Student: The target is a DUF4926 domain-containing protein from Gammaproteobacteria, with this sequence: MCLGCFKSLREYDVVKVITEVKEQPKIEIGDIGTILLIFNNGEAFEVENILNNGDTKWQSTLTRKQIKWVKASE

The starting antibody Fv, numbered sequentially along each chain (H: for heavy, L: for light), is: VH: QVKLVESGGGVVQPGRSLRLSCEASGFTLNRDIIHWVRQAPGKGLEWVAVITYFRNNAYYADSVKGRFTISRDNSKNTVFMQMDSLRAEDTAVYYCHRSRPGDSAPSQYWGQGTLVTVSS VL: DIQMTQSPSTLSASVGDRVTITCRASQSIDIWLAWYQQKAGKAPKLLIYKASLLISGVPSRFSGSGSETDFTLTISSLQPDDVATYYCQQTLTVPRTFGQGTKVEIK

Here is the predicted structure of the unmutated complex.
Amino acid sequence: MCLGCFKSLREYDVVKVITEVKEQPKIEIGDIGTILLIFNNGEAFEVENILNNGDTKWQSTLTRKQIKWVKASE
Amino acid sequence: QVKLVESGGGVVQPGRSLRLSCEASGFTLNRDIIHWVRQAPGKGLEWVAVITYFRNNAYYADSVKGRFTISRDNSKNTVFMQMDSLRAEDTAVYYCHRSRPGDSAPSQYWGQGTLVTVSS
Amino acid sequence: DIQMTQSPSTLSASVGDRVTITCRASQSIDIWLAWYQQKAGKAPKLLIYKASLLISGVPSRFSGSGSETDFTLTISSLQPDDVATYYCQQTLTVPRTFGQGTKVEIK
């Protein structure tokens, strides 16, 4: 079991998109995001991808299976 | 100094509307997440809603869903909560508070609250 | 939604007493629990976050413990300034639900 796969995620943790996100072609596999909110008792996450210039590329609700933990908020 | 100021409360009859404001002072709203919490007189705290900072993405407690709408206007440094179809059980002091990525503690900065009274 | 159950509803104790307030979550919230103090007519004040971390300026007589579903706020030696209502809040997930509150009084 890897730390980033099924661990309880926290607000502002950095995650990576690991699956296709249907109906949202702006969201690409490999995109890095920050968790802003957590829903459904830890099953869904509001995630934001920020471009290098600080602008938001996308913000969307993703499921636990669509993301992988990268690092803690701190 | 960082602070939030709620305003727009008042006395209204059931079925009417009010618009609350949460204005930031001492900082500029940009990547701030704003939560609303309410407290009925003599009762406990109840979480009401949250807005993030992209395209007015907002989420609501079931008790207010469909009746309350949060919006954000960064040019006015303010988050608004439109409260429609008000009911007696919406009577409360309404507080806003913020969080942002990088803060060590949640919910550290609260406003003073604004009172909404819904009665015939 | 995660329900938070606080006990007792009201607590009376003498100055100097050890006071314990409990908070139980309907499902695991790991350590994502906050404690607030609210004095009459005032906004809530955050005391503790992540179950056990004191906010700067909070007296050291306050402490928090617990994880998963069972959490405790302790005042090691109750002072008159501690008369207030105390709330727990789970901060893991939206909606960020509160306990019903515990009113602490001096005998």

Tutor: All the structures and binding effects we discuss are predicted by computation rather than measured in a laboratory.

Student: What does L:Q27S do?

Tutor: Predicted binding is essentially unchanged, so the starting sequence remains the working design. In CDR-L1, L:Q27 hydrogen-bonds to target N41 and rests against it, whereas the shorter serine hardly reaches it. L:D30 gains a contact with target R10, which may offset the loss.

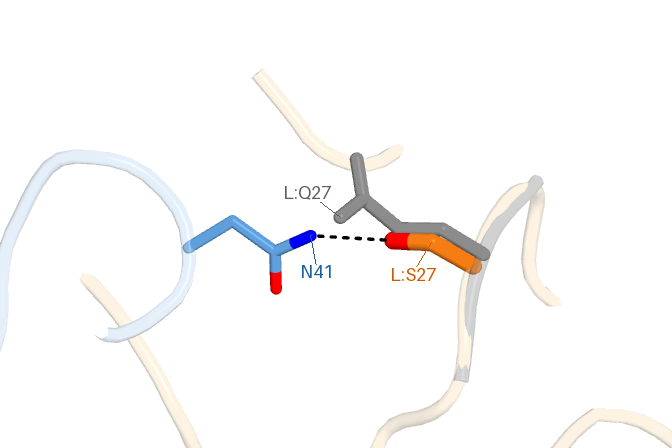
L:Q27S beside target N41, with the old side chain gray, the new one orange and the target blue. These views use one predicted model apiece and draw its polar contacts as dashes; the discussion ignores those that don't recur across predictions.

Student: And H:I33T, in CDR-H1?

Tutor: It is predicted to bind more weakly. The isoleucine lies against target Y12 and L36, and a smaller, more polar threonine probably covers that hydrophobic patch less well. The variant has no reliable pose to confirm this.

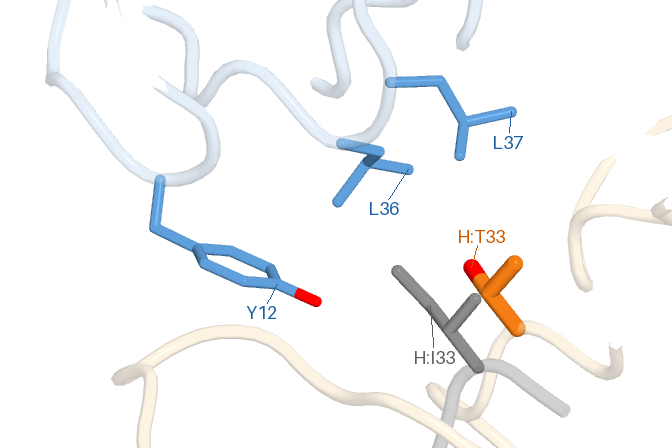
H:I33T with target Y12, L36 and L37.

Student: What about H:V50Y?

Tutor: Predicted binding is much weaker. This CDR-H2 valine sits against target L37. Tyrosine's placement is uncertain, but its ring may be too large for the space.

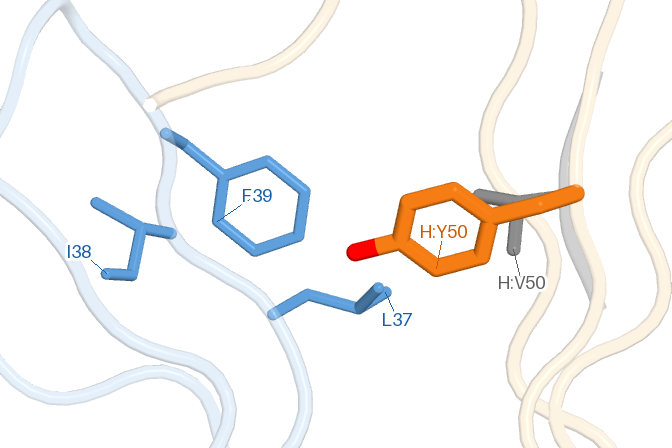
H:V50Y laid onto the earlier pose, with target L37, I38 and F39.

Student: How does H:R31Y + H:T52Y + L:T93H fare?

Tutor: It is predicted to impair binding greatly. In the working design, H:R31 forms a salt bridge with target E48 and touches I50. H:T52 contacts target L36 and L37 and hydrogen-bonds to Q59, while L:T93 bonds to the target backbone at I38 and N41. Removing the charge and putting rings in place of two small threonines could each hurt. No dependable pose emerges, and the edits cannot be judged separately.

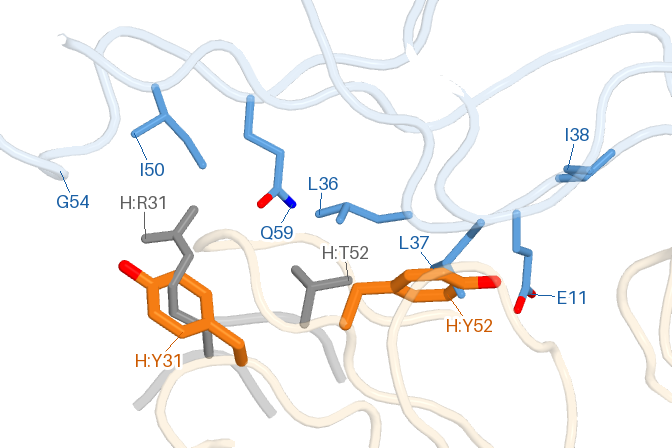
H:R31Y + H:T52Y laid onto the earlier pose, with target residues including L36, L37, I50 and Q59.

Student: What happens with H:Y59T + L:L92Y + L:R96T?

Tutor: That variant is inferior by the score, and its pose is unresolved. H:Y59 lies across target L37 and F39 and hydrogen-bonds to E46, and L:R96 pairs with target E11. Threonines would probably preserve neither role. L:L92 only grazes target L9 and I38, so the effect of tyrosine there is unclear.

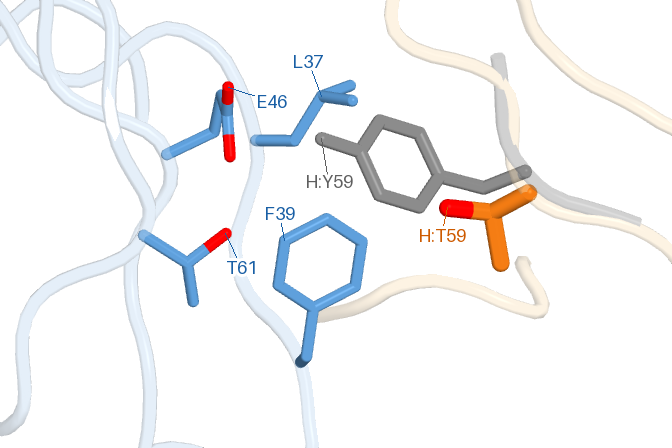
H:Y59T laid onto the earlier pose, with target L37, F39, E46 and T61.

Student: And H:Y53Q + H:S99E + L:I31V?

Tutor: It is predicted to bind far more weakly, with no trustworthy pose. H:Y53 contacts target L36 and hydrogen-bonds to E48, H:S99 bonds to target Y12, and L:I31 has no stable contact. Losing the ring or adding an acid near target E11 might explain the drop, but neither is isolated.

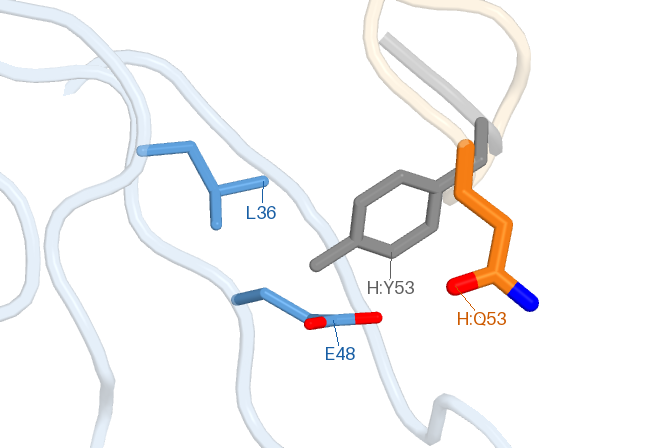
H:Y53Q laid onto the earlier pose, with target L36 and E48.

Student: What does H:T52I do by itself?

Tutor: It is predicted to impair binding. Isoleucine keeps the contact with target L37 and reaches E46, but gives up L36 and the hydrogen bond to Q59. L:D30 and L:L92 gain contacts with target R10, evidently too little to compensate. A small hydroxyl side chain seems to suit this partly polar spot better.

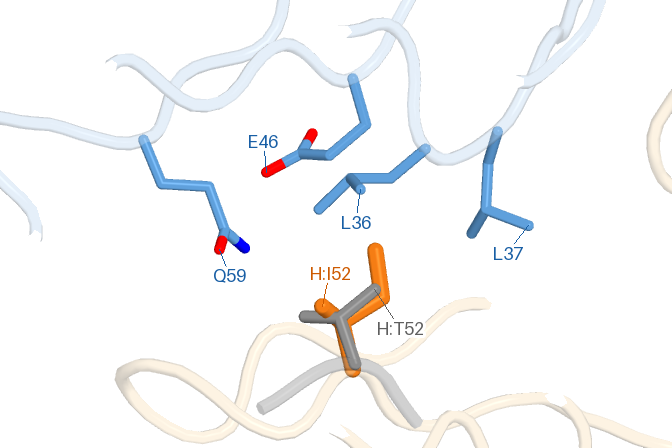
H:T52I with target L36, L37, E46 and Q59.

Student: What about H:R55S + H:R100G + L:R96K?

Tutor: Predicted binding is stronger, and this becomes the working design. H:R55 sat near target K26, so serine removes a likely repulsion, though it makes no lasting contact itself. In CDR-H3, H:G100 forms a backbone hydrogen bond to target Y12, which the arginine only brushed. L:K96 preserves the salt bridge to target E11, while H:Y53 loses its contact with target L36. Charge relief is a plausible cause, but the credit belongs to the set.

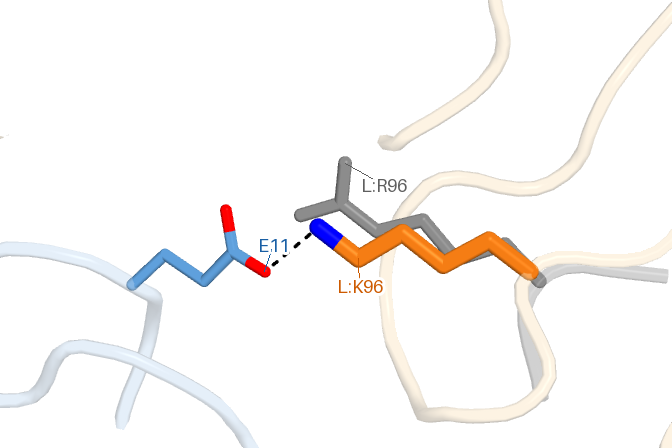
L:R96K with target E11.

Student: And L:T93Q, in CDR-L3?

Tutor: It is predicted to bind more tightly and is carried forward. Threonine rested against target I38 and N41. Glutamine keeps the I38 contact and hydrogen-bonds to both the backbone and side chain of N41, suggesting that a longer polar group suits this loop. H:Y59 also gains a bond to target T61.

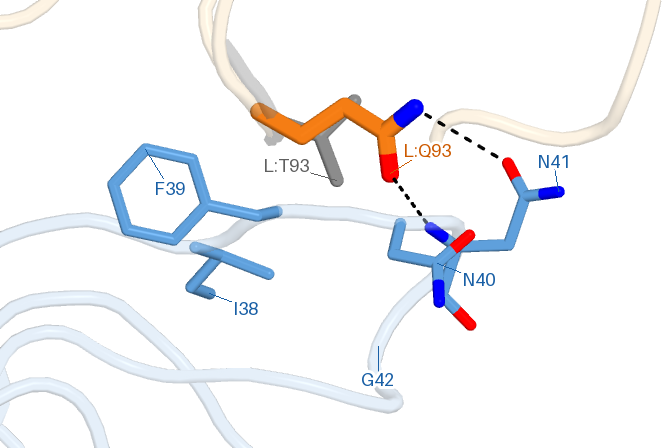
L:T93Q with the target stretch from I38 to G42.

Student: How about H:G100R + L:W32E + L:T91N?

Tutor: This is predicted to improve binding, and the working design takes all three. L:W32 lay against target R10; glutamate keeps that contact and adds a salt bridge, a likely contributor. L:N91 only skims target E11, as threonine did. Restoring H:R100 gives up the backbone bond to target Y12.

Elsewhere, H:S55 gains hydrogen bonds to target E46 and Q59, and H:Y53 regains target L36. The bonds from H:Y59 to target T61 and from L:Q93 to target N41 disappear. With so much shifting, no single edit can claim the gain.

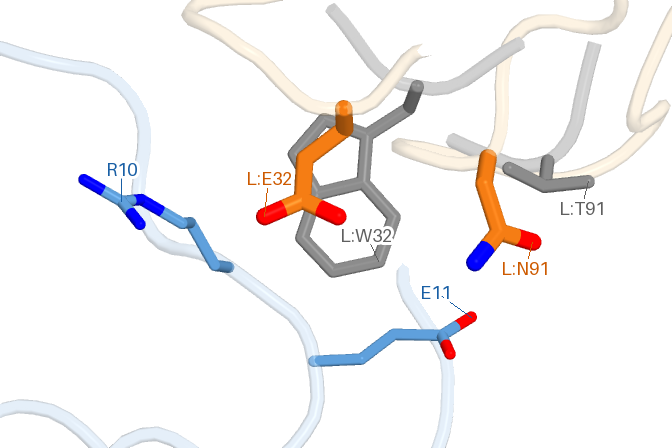
L:W32E + L:T91N with target R10 and E11.

Student: What comes of H:N56F + H:N57T + L:Q93T?

Tutor: Predicted binding is about the same, so the working design stays. Neither residue at H:56 holds a contact. H:T57 keeps asparagine's hydrogen bond to target E46 and also touches F39. L:T93 trades glutamine's bond to the target backbone at G42 for bonds at I38, N40 and N41. Meanwhile H:R31 loses target I50 and T56, and H:Y59 loses target L37, so gains and losses may cancel.

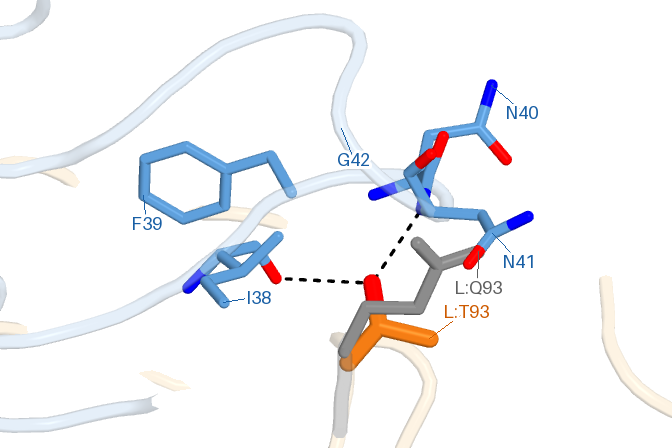
L:Q93T with target I38, F39, N40, N41 and G42.

Student: And H:Y53I + L:Q27E + L:L92D?

Tutor: It is far inferior by the score. H:I53 loses tyrosine's contacts with target L36 and E48, and L:E27 loses the bond to target N41. L:D92 leaves target R10, which leucine touched, and sits near the like-charged E11. Since serine was tolerated at L:27, I suspect the other two edits more, though that is an inference.

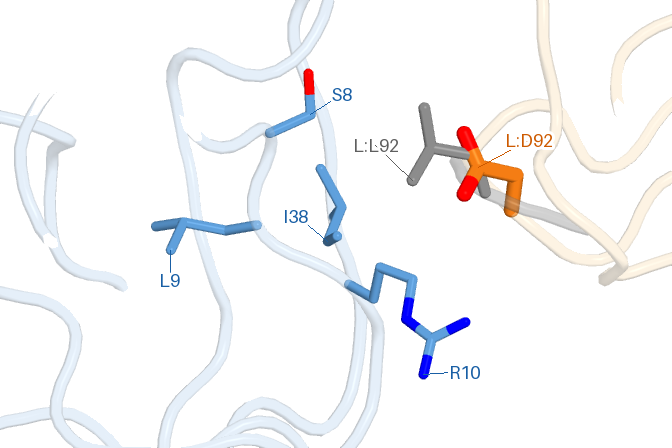
L:L92D with target S8, L9, R10 and I38.

Student: What does L:Q93T do alone?

Tutor: Predicted binding is weaker. Threonine contacts target I38 and bonds to its backbone, but lets go of N41 and G42. H:S55 also loses its bonds to target E46 and Q59. This supports glutamine's longer reach, and hints that the accompanying edits masked a cost in the earlier combination.

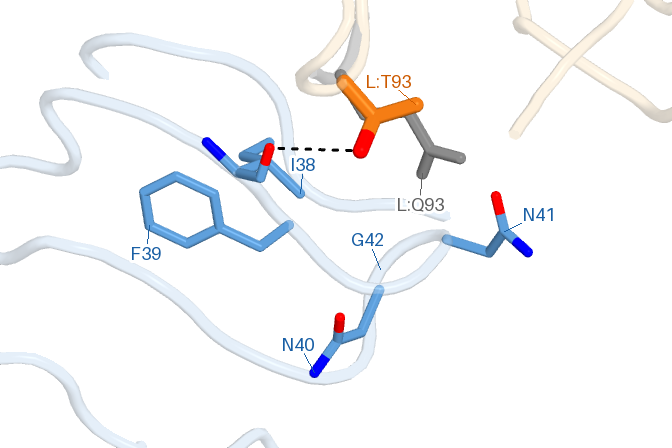
L:Q93T with target residues I38 through G42.

Student: What about H:I33N + H:Y59D + H:R100S?

Tutor: It is predicted to bind much more weakly. H:N33 hydrogen-bonds to target Y12 and the L36 backbone, where isoleucine by now made only light contact. But H:D59 loses target L37 and the E46 bond, scarcely reaches F39, and puts negative charge on an acidic face. H:S100, like arginine, just grazes target Y12. H:R31 also loses its salt bridge to target E48, and H:F54 its contact with target W58. The new hydrogen bonds apparently cannot repay those losses.

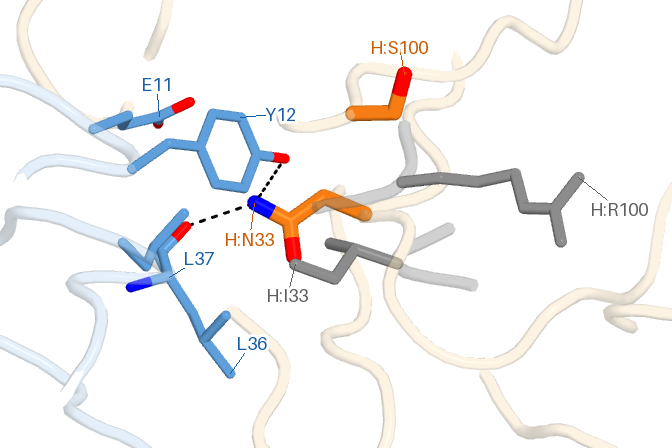
H:I33N + H:R100S with target E11, Y12, L36 and L37.

Student: And H:N57T alone?

Tutor: It is level by the score and is not adopted. Both side chains touch target E46 and hydrogen-bond to it, so either seems adequate, even though H:S55 loses its own bond to that residue.

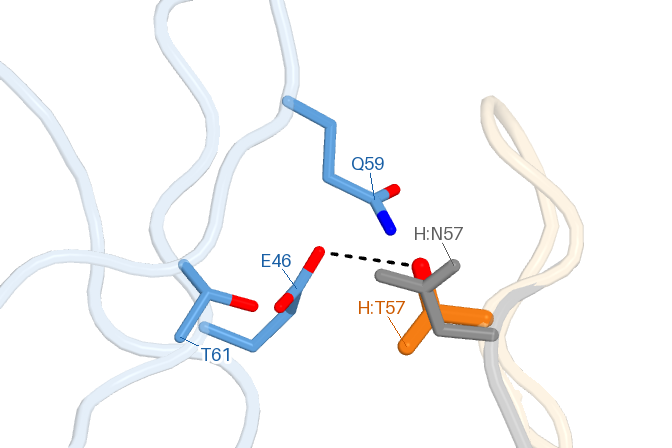
H:N57T with target E46, Q59 and T61.

Student: Which design is best overall?

Tutor: The working design, with H:R55S + L:W32E + L:T91N + L:T93Q + L:R96K. It is predicted to bind far more tightly than the start, with moderate confidence in the modelled interface.

Its sequence is: VH: QVKLVESGGGVVQPGRSLRLSCEASGFTLNRDIIHWVRQAPGKGLEWVAVITYFSNNAYYADSVKGRFTISRDNSKNTVFMQMDSLRAEDTAVYYCHRSRPGDSAPSQYWGQGTLVTVSS VL: DIQMTQSPSTLSASVGDRVTITCRASQSIDIELAWYQQKAGKAPKLLIYKASLLISGVPSRFSGSGSETDFTLTISSLQPDDVATYYCQQNLQVPKTFGQGTKVEIK

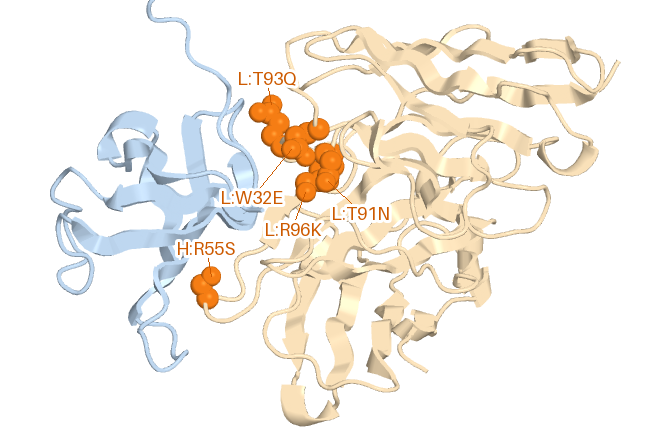
The final complex, with the target pale blue, the binder pale orange and side chains that differ from the start as orange spheres.

Student: What does this target want from a binder?

Tutor: The predictions favor hydrophobic cover for target Y12, L36, L37 and F39, from H:I33, a compact H:V50, H:P101, and tyrosines at H:53 and H:59 that also bond to target E48 and E46. Small polar side chains suit H:52, H:55 and H:57, and glutamine at L:93 suits the loop around target N41. Complementary charges surround this core: H:R31 for target E48, L:K96 for target E11, and L:D30 and L:E32 for target R10.

They disfavor bulk at H:50 and H:52, a polar replacement at H:33, and shortening L:Q93 to threonine. On the less direct evidence of combined edits, they also argue against replacing either tyrosine or placing like charges near target K26, E11 or E46.